# Reading a nanobody interface on DUF3331, one change at a time

The surface in question is a patchwork. Neighbouring strands offer greasy side chains, small residues sit at a loop beside them, charged groups dot the edges, and the end of a helix closes one side. It belongs to a DUF3331 domain-containing protein from Burkholderiaceae, and the sequence here may be just one domain of it. The binder is a nanobody, which meets its target mainly through three loops, CDR1 to CDR3.

Target sequence: MQTLAPAANGMRITILESSGDRLLVRWVESGKCHFGEQRWRLGIASRSGTCALSGQYIRRGQMVYRPAERPRPPNHTAMIAPEALAQRL

Starting nanobody: QVQLVESGGGLVQPGGSLRLSCVDSRSSKGKYIENWYRQAPGKERELVAALVYRNRTLYADSVKGRFTISRDNAKNTVYLQMRDLKPEDTAVYYCNLLDFANPELSPWGQGTQVTVSS

Computed backbone of the complex, before any changes:
Amino acid sequence: MQTLAPAANGMRITILESSGDRLLVRWVESGKCHFGEQRWRLGIASRSGTCALSGQYIRRGQMVYRPAERPRPPNHTAMIAPEALAQRL
Amino acid sequence: QVQLVESGGGLVQPGGSLRLSCVDSRSSKGKYIENWYRQAPGKERELVAALVYRNRTLYADSVKGRFTISRDNAKNTVYLQMRDLKPEDTAVYYCNLLDFANPELSPWGQGTQVTVSS
Repeated sequence: MQTLAPAANGMRITILESSGDRLLVRWVESGKCHFGEQRWRLGIASRSGTCALSGQYIRRGQMVYRPAERPRPPNHTAMIAPEALAQRL
Repeated sequence: QVQLVESGGGLVQPGGSLRLSCVDSRSSKGKYIENWYRQAPGKERELVAALVYRNRTLYADSVKGRFTISRDNAKNTVYLQMRDLKPEDTAVYYCNLLDFANPELSPWGQGTQVTVSS
């Protein structure tokens, strides 16, 4: 599994909207993928990893936002911890 | 003061059923995510089920089809109906009302023990 940690060169993530269990995310990963507006929803982490916004550790089984677009996007393993949204203000 | 009280745990044989209850004394009308977590000895606390804004449910893969989360709004009570219990379901179960805007207002109860003994 490839980690989408904030330290990755050329990576930018912007939270465009946050509404309950949904996010609208701008995801720019140079040379790989670009989403001007990508829908994310709350779900359960299927594996451990790191939050794409904060870099904090995420446990398997933890509640996280995940991409909810169909078909499955290139960044489908990416996760954002809900706590990271409150703390970025 | 917000108080969450879990009940309904106990000792049960494999294949059995239990219904856990979580009472929230504050009667808040705010938007919350009602959760059940569990923690087995030597393991991290893990999410079992969530009721997202009273209409969408989430379940851990290990409990899908066996556990059901629900709410009685009149009693401010959240339930976790557990069926077809297995030894790996043995844990302390905690309820939580999560408000992402004010995470410090998301208390944990003392938990209720569920033991599934073969």

In this target, L42, I44, M63 and Y65 supply much of the greasy strand surface, S18 and G20 are the small residues, D21, R41 and R59 carry charge, and P82 to A86 lie in the helix. Residues are numbered sequentially along each chain.

Nobody has measured binding here: the structures and the verdicts are all computed predictions. The starting nanobody had no reliable modelled placement, so its own contacts can't be described. Each mutant below is compared with the parent sequence, meaning the best design up to that point.

## P103Y

Mutant: P103Y, in CDR3; predicted classification: affinity-enhancing. The new Y103 was modelled with a hydrogen bond to the target's S18 and contact with its L85. A likely reason is that tyrosine brings both an aromatic ring and a hydroxyl, while proline has neither. The change was carried forward.

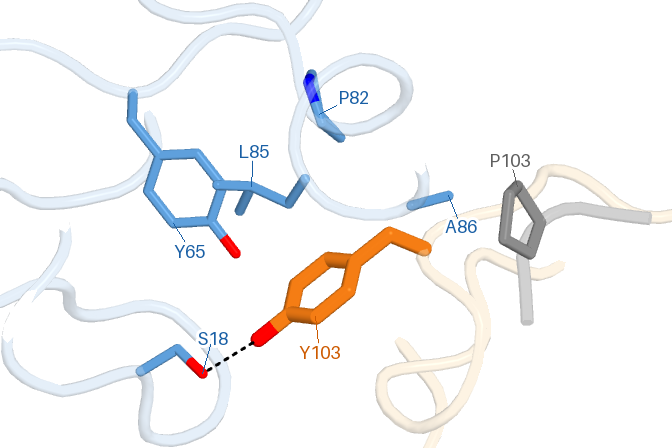
Close-up of P103Y, with the old side chain in gray, the new one in orange and target residues S18, Y65, P82, L85 and A86 in blue; the old binder is laid onto the new pose. Throughout, dashed lines are the polar contacts of just the one model drawn; only those that persist from model to model count as bonds in the text.

## V52I, Y53G and D99N

It was V52I and Y53G in CDR2, with D99N in CDR3, whose consequences came next: binding was predicted to improve. V52 had rested against the target's D21; I52 kept that contact and added L42, perhaps because isoleucine is slightly larger. Positions 53 and 99 had no steady contact before or after. Elsewhere, Y103 gained Y65 and A86, while F100 lost D21. The three changes became part of the parent sequence, with their separate contributions unknown.

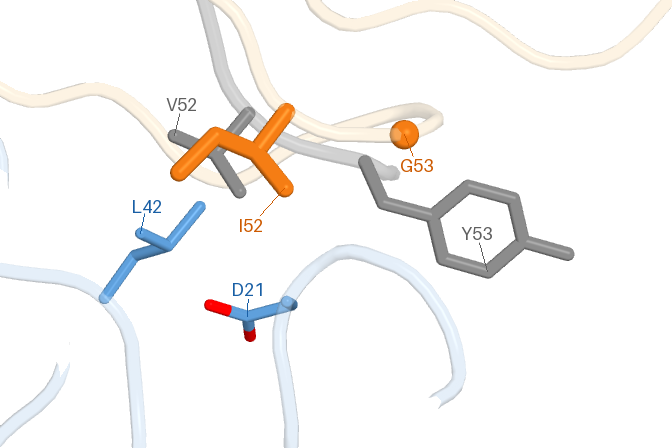
Close-up of V52I and Y53G, with target residues D21 and L42.

## L98I and Y103E

What L98I and Y103E, both in CDR3, did to binding was weaken it, by a large predicted margin. In the parent, L98 lightly brushed the target's M63 and P82, while Y103 lay against Y65, P82, L85, A86 and L89. The mutant had no reliable placement, so its new contacts are unknown. One plausible problem is glutamate's charge, a poor match for so greasy a pocket. The parent sequence stood.

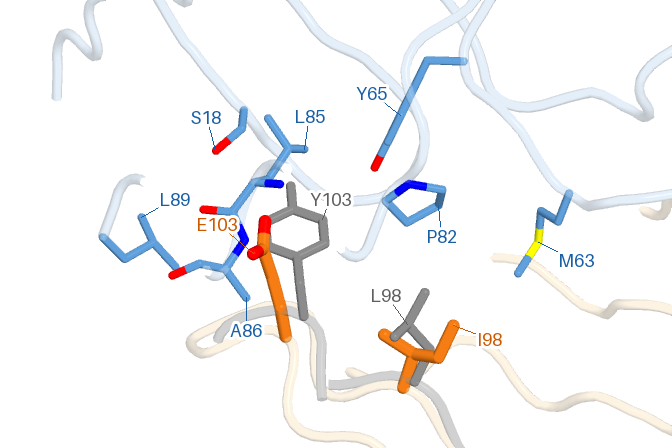
Close-up of L98I and Y103E laid onto the earlier design's pose, with target residues S18, M63, Y65, P82, L85, A86 and L89.

## K31L, N55G and L58Y

K31L in CDR1, together with N55G and L58Y in CDR2, was likely a setback, according to the prediction. Positions 31 and 55 had no steady contact either way. L58 had touched the target's L42 and G43; Y58 touched I44 instead. L98 firmed up against M63 and F100 regained D21, but I52 lost D21. The binder's R54 also came near the target's R22, and repulsion between these like charges may have contributed. None of the three changes was kept.

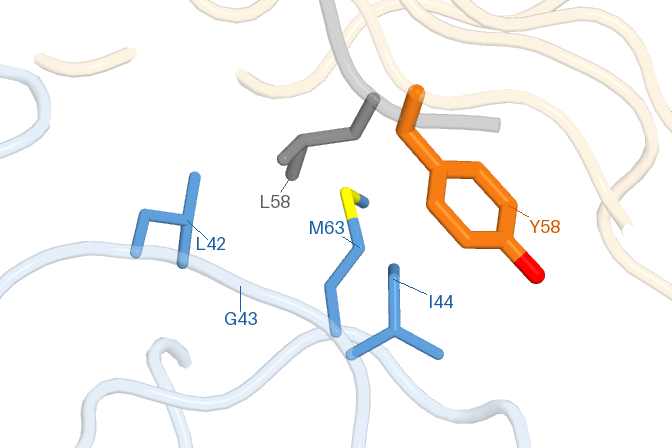
Close-up of L58Y, with target residues L42, G43, I44 and M63.

## N35Q and L105Y

Relative to the parent sequence, N35Q in CDR1 and L105Y in CDR3 seemed to favor complex formation with the target, and the predicted gain was large. N35 had only grazed the target's M63, whereas Q35 settled against it. L105 had touched nothing steadily; Y105 reached E83. The binder's I33 also gained G20. Both new side chains are larger, which may have helped them make contact. The pair was carried forward, though its two members were not separated.

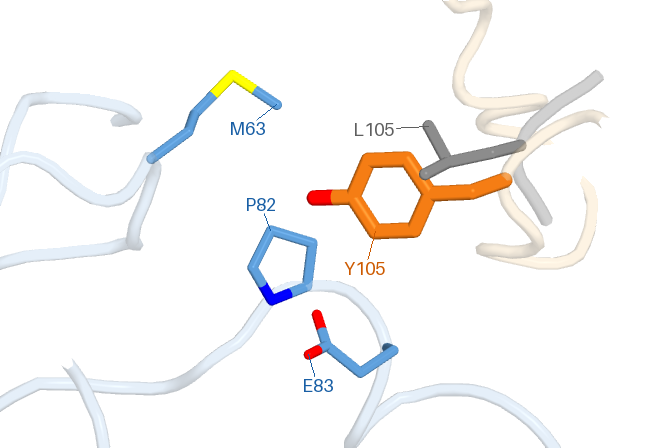
Close-up of L105Y, with target residues M63, P82 and E83.

## Q35F, R56Y and Y105L

Mutant: Q35F in CDR1, R56Y in CDR2 and Y105L in CDR3; predicted classification: strongly affinity-reducing. The parent's R56 formed a salt bridge with the target's D21 and a hydrogen bond to the backbone of L42, despite lying near the like-charged R41. Q35 touched M63 and Y105 touched E83. No dependable placement emerged for the mutant. Tyrosine cannot replace arginine's positive charge, a probable part of the loss, but the three changes were not tested apart. The parent sequence was retained.

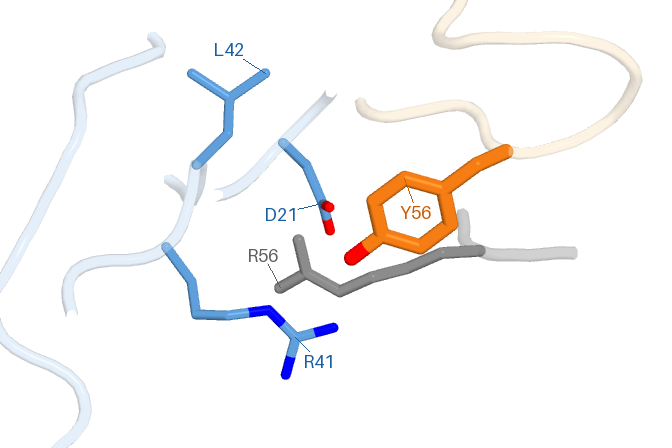
Close-up of R56Y, with target residues D21, R41 and L42.

## G30D, L58Y and F100L

It was G30D in CDR1, L58Y in CDR2 and F100L in CDR3 that were tried next, and binding was predicted to improve. D30 made no steady contact. Y58 kept the target's I44 but gave up L42 and G43, and L100 held the same G20 contact as F100. I52 gained I44 and L98 gained M63, while I33 lost G20 and L47 lost both I44 and M63. This mixed ledger doesn't explain the gain. L58Y had also appeared in a losing set, so its value may depend on its companions. All three changes were carried forward.

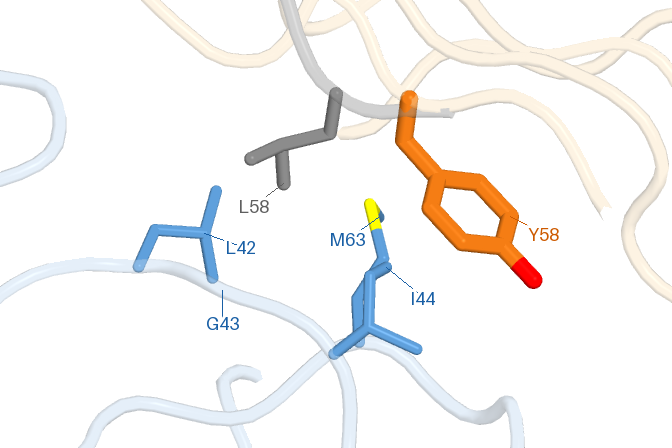
Close-up of L58Y, with target residues L42, G43, I44 and M63.

## Q35N, Y58L and Y103P

What Q35N in CDR1, Y58L in CDR2 and Y103P in CDR3 did to binding was weaken it, and the predicted drop was large. N35 still touched the target's M63, and L58 held I44 while adding G43. L47 even gained contacts with I44, G61 and M63. Y103, however, had bonded to S18 and touched Y65, L85, A86 and L89; P103 met only P82 and E83. Losing tyrosine's ring and hydroxyl is a reasonable suspect. I52 also lost I44, and Y105 lost M63. The parent sequence stayed.

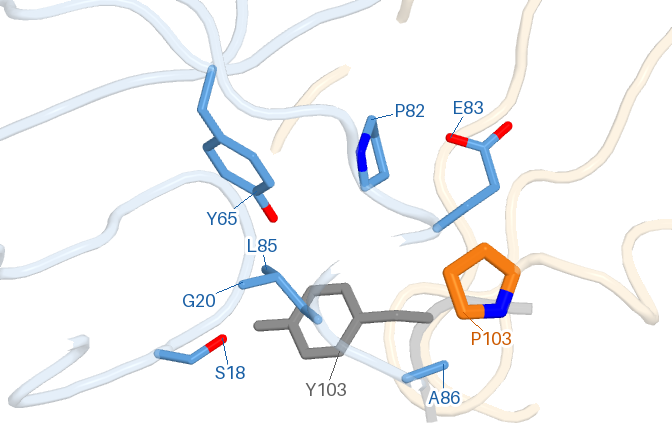
Close-up of Y103P, with target residues S18, G20, Y65, P82, E83, L85 and A86.

## Y58L, L98M and N102T

Y58L in CDR2, with L98M and N102T in CDR3, was likely a serious setback, as modelled. Yet L58 added the target's L42 and G43 to I44, M98 kept M63 and P82, and T102 grazed A86 just as N102 had. L47 gained I44 and M63, while I52 exchanged I44 for D21. The contacts do not account for so large a predicted loss. The changes were dropped.

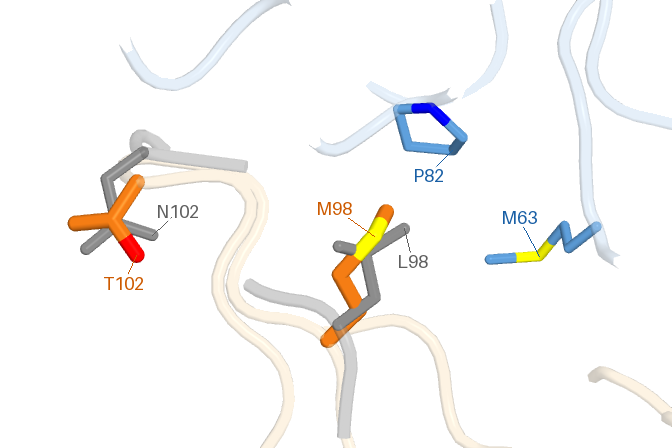
Close-up of L98M and N102T, with target residues M63 and P82.

## Y103N

Relative to the parent sequence, Y103N in CDR3 seemed to disfavor complex formation with the target, by prediction. Here the change stood alone. N103 kept the target's L85 and A86 but lost the hydrogen bond to S18 and the contacts with Y65 and L89. Asparagine is smaller and has no aromatic ring, which probably explains its shorter reach. Y103 was kept.

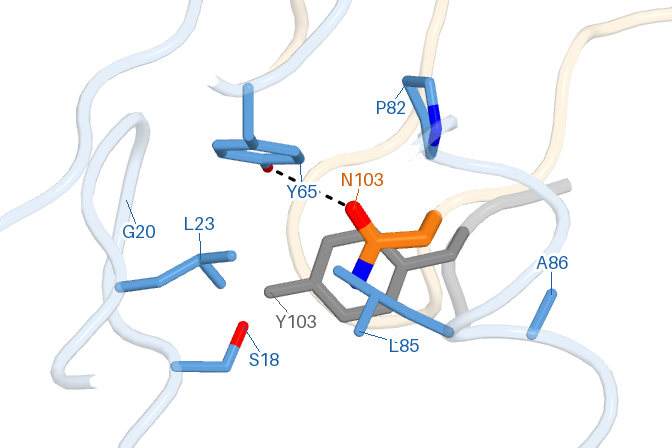
Close-up of Y103N, with target residues S18, G20, L23, Y65, P82, L85 and A86.

## L100V

Mutant: L100V, in CDR3; predicted classification: affinity-neutral. Both L100 and V100 rested against the target's G20. Valine is slightly smaller but equally greasy, so a similar result is unsurprising. The parent sequence stayed as it was.

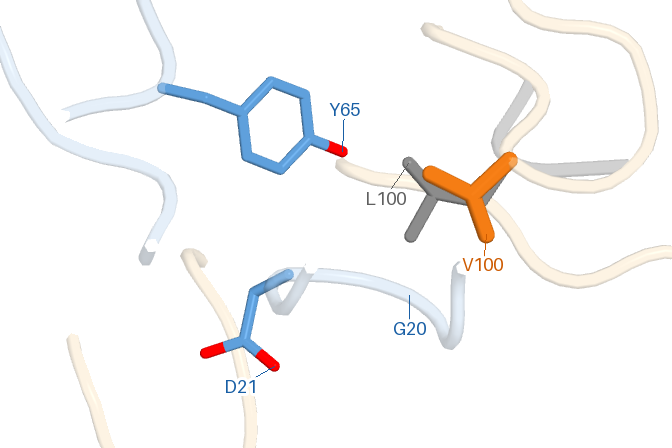
Close-up of L100V, with target residues G20, D21 and Y65.

## L100Y

It was L100Y, at the same CDR3 position, that was examined next: binding was predicted to worsen. Y100 still touched the target's G20, but the binder's I52 lost I44. Tyrosine's bulk may fit less comfortably here. L100 remained.

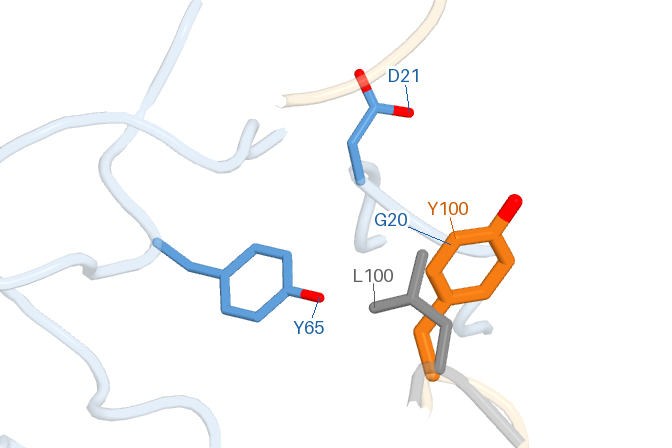
Close-up of L100Y, with target residues G20, D21 and Y65.

## I33L, R56E and L100T

What I33L in CDR1, R56E in CDR2 and L100T in CDR3 did to binding was weaken it, according to the prediction. I33 had rested on the target's L42 and M63; L33 only skimmed L42. E56 gave up the salt bridge with D21 and formed one with R41. T100 kept G20, while I52 lost L42 and I44. Reversing the charge at 56 thus found a new partner, but that did not offset whatever the set lost. The parent sequence held.

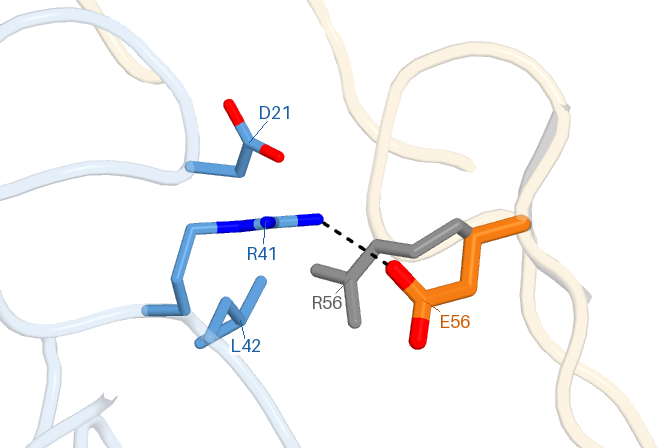
Close-up of R56E, with target residues D21, R41 and L42.

## I52M, L100V and Y103N

I52M in CDR2, with L100V and Y103N in CDR3, was likely a setback, by prediction. M52 touched the target's L42 and I44 as I52 had, and added G43 and M63. V100 kept G20. N103 bonded to Y65 and touched P82 and L85, but lost S18, A86 and L89. Since Y103N alone was also predicted to weaken binding and L100V alone was neutral, the loss of tyrosine is a likely contributor. Nothing was carried forward.

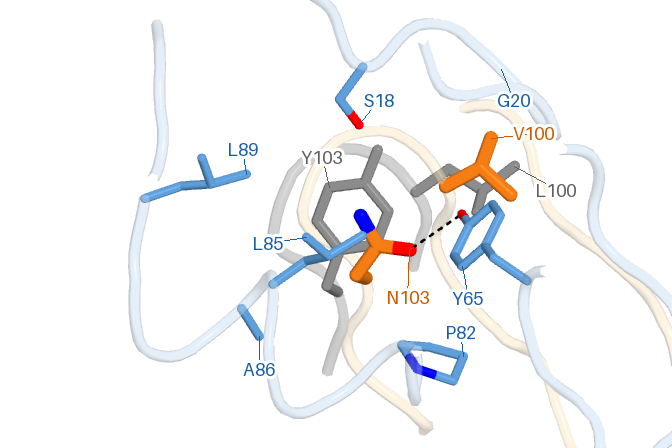
Close-up of L100V and Y103N, with target residues S18, G20, Y65, P82, L85, A86 and L89.

## I33Q, L100Q and E104Y

Relative to the parent sequence, I33Q in CDR1 with L100Q and E104Y in CDR3 seemed to disfavor complex formation with the target, and strongly so in the prediction. The parent's I33 lay on the target's L42 and M63, L100 on G20, and E104 just reached A86. The mutant lacked a trustworthy placement. Polar glutamine is a doubtful substitute for isoleucine against greasy residues, though the set can't be untangled. The parent sequence remained.

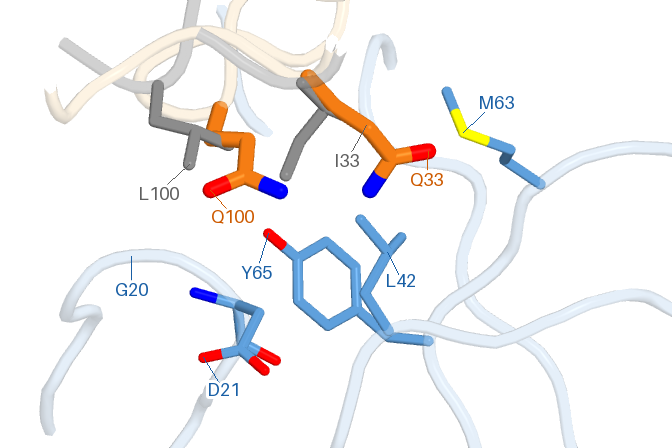
Close-up of I33Q and L100Q laid onto the earlier design's pose, with target residues G20, D21, L42, M63 and Y65.

## R56D, Y58V and Y103D

Mutant: R56D and Y58V in CDR2, with Y103D in CDR3; predicted classification: strongly affinity-reducing. The modelled binder sat differently on the target. D56 had no steady contact, V58 merely grazed G61, and D103 bonded to S46 instead of S18. An acid at 56 cannot form arginine's salt bridge with D21, one probable cost among several. The parent sequence was kept.

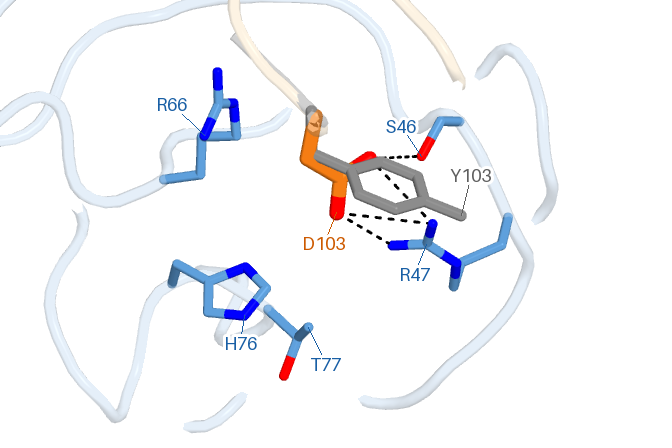
Close-up of Y103D, with the old binder laid onto the new pose and target residues S46, R47, R66, H76 and T77.

## The best design

The best design was therefore the parent sequence set by G30D, L58Y and F100L, built on the earlier gains. It was predicted to bind far better than the starting nanobody, with a confidently modelled interface.

Best nanobody: QVQLVESGGGLVQPGGSLRLSCVDSRSSKDKYIEQWYRQAPGKERELVAALIGRNRTYYADSVKGRFTISRDNAKNTVYLQMRDLKPEDTAVYYCNLLNLANYEYSPWGQGTQVTVSS

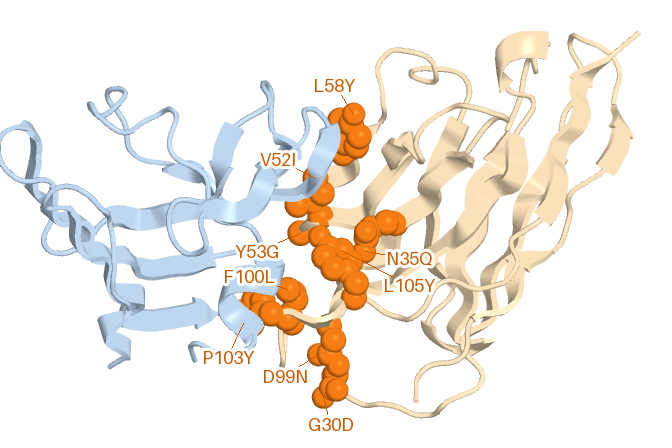
The whole final complex, with the target in pale blue, the binder in pale orange and the side chains that differ from the start as orange spheres.

## What this target wants from a binder

The clearest preference in the predictions is for tyrosine at 103, where it bonds to S18 and lies against Y65, L85, A86 and L89. Asparagine alone was predicted to be worse, and glutamate, proline and aspartate all appeared in losing sets. This spot favors an aromatic ring with a hydroxyl.

Position 100, beside G20, favors a modest greasy side chain. Leucine and valine scored alike, while tyrosine alone was worse. Threonine and glutamine appeared only in losing sets, so the case against them is weaker.

At 56, the predictions favor arginine, which pairs with D21 and bonds to the backbone of L42. Tyrosine, glutamate and aspartate all came in losing sets, so avoiding them is sensible but not proven. The framework residue E44, never changed, forms a matching salt bridge with R59.

The strand surface of L42, I44 and M63 appears to suit isoleucine at 33 and 52 and leucine at 98, although their replacements were never tested alone. Glutamine at 35 and tyrosine at 105 arrived together with a large predicted gain, and both touch M63 in the best design. Position 58 is less settled: tyrosine appeared in both a winning and a losing set, and returning to leucine came only with losses.

Overall, the predictions favor keeping Y103 and R56, matching greasy side chains to the strands, and avoiding bulk at 100. They also caution against judging by contact counts alone, since one mutant kept or gained most of its contacts and was still predicted to be far worse.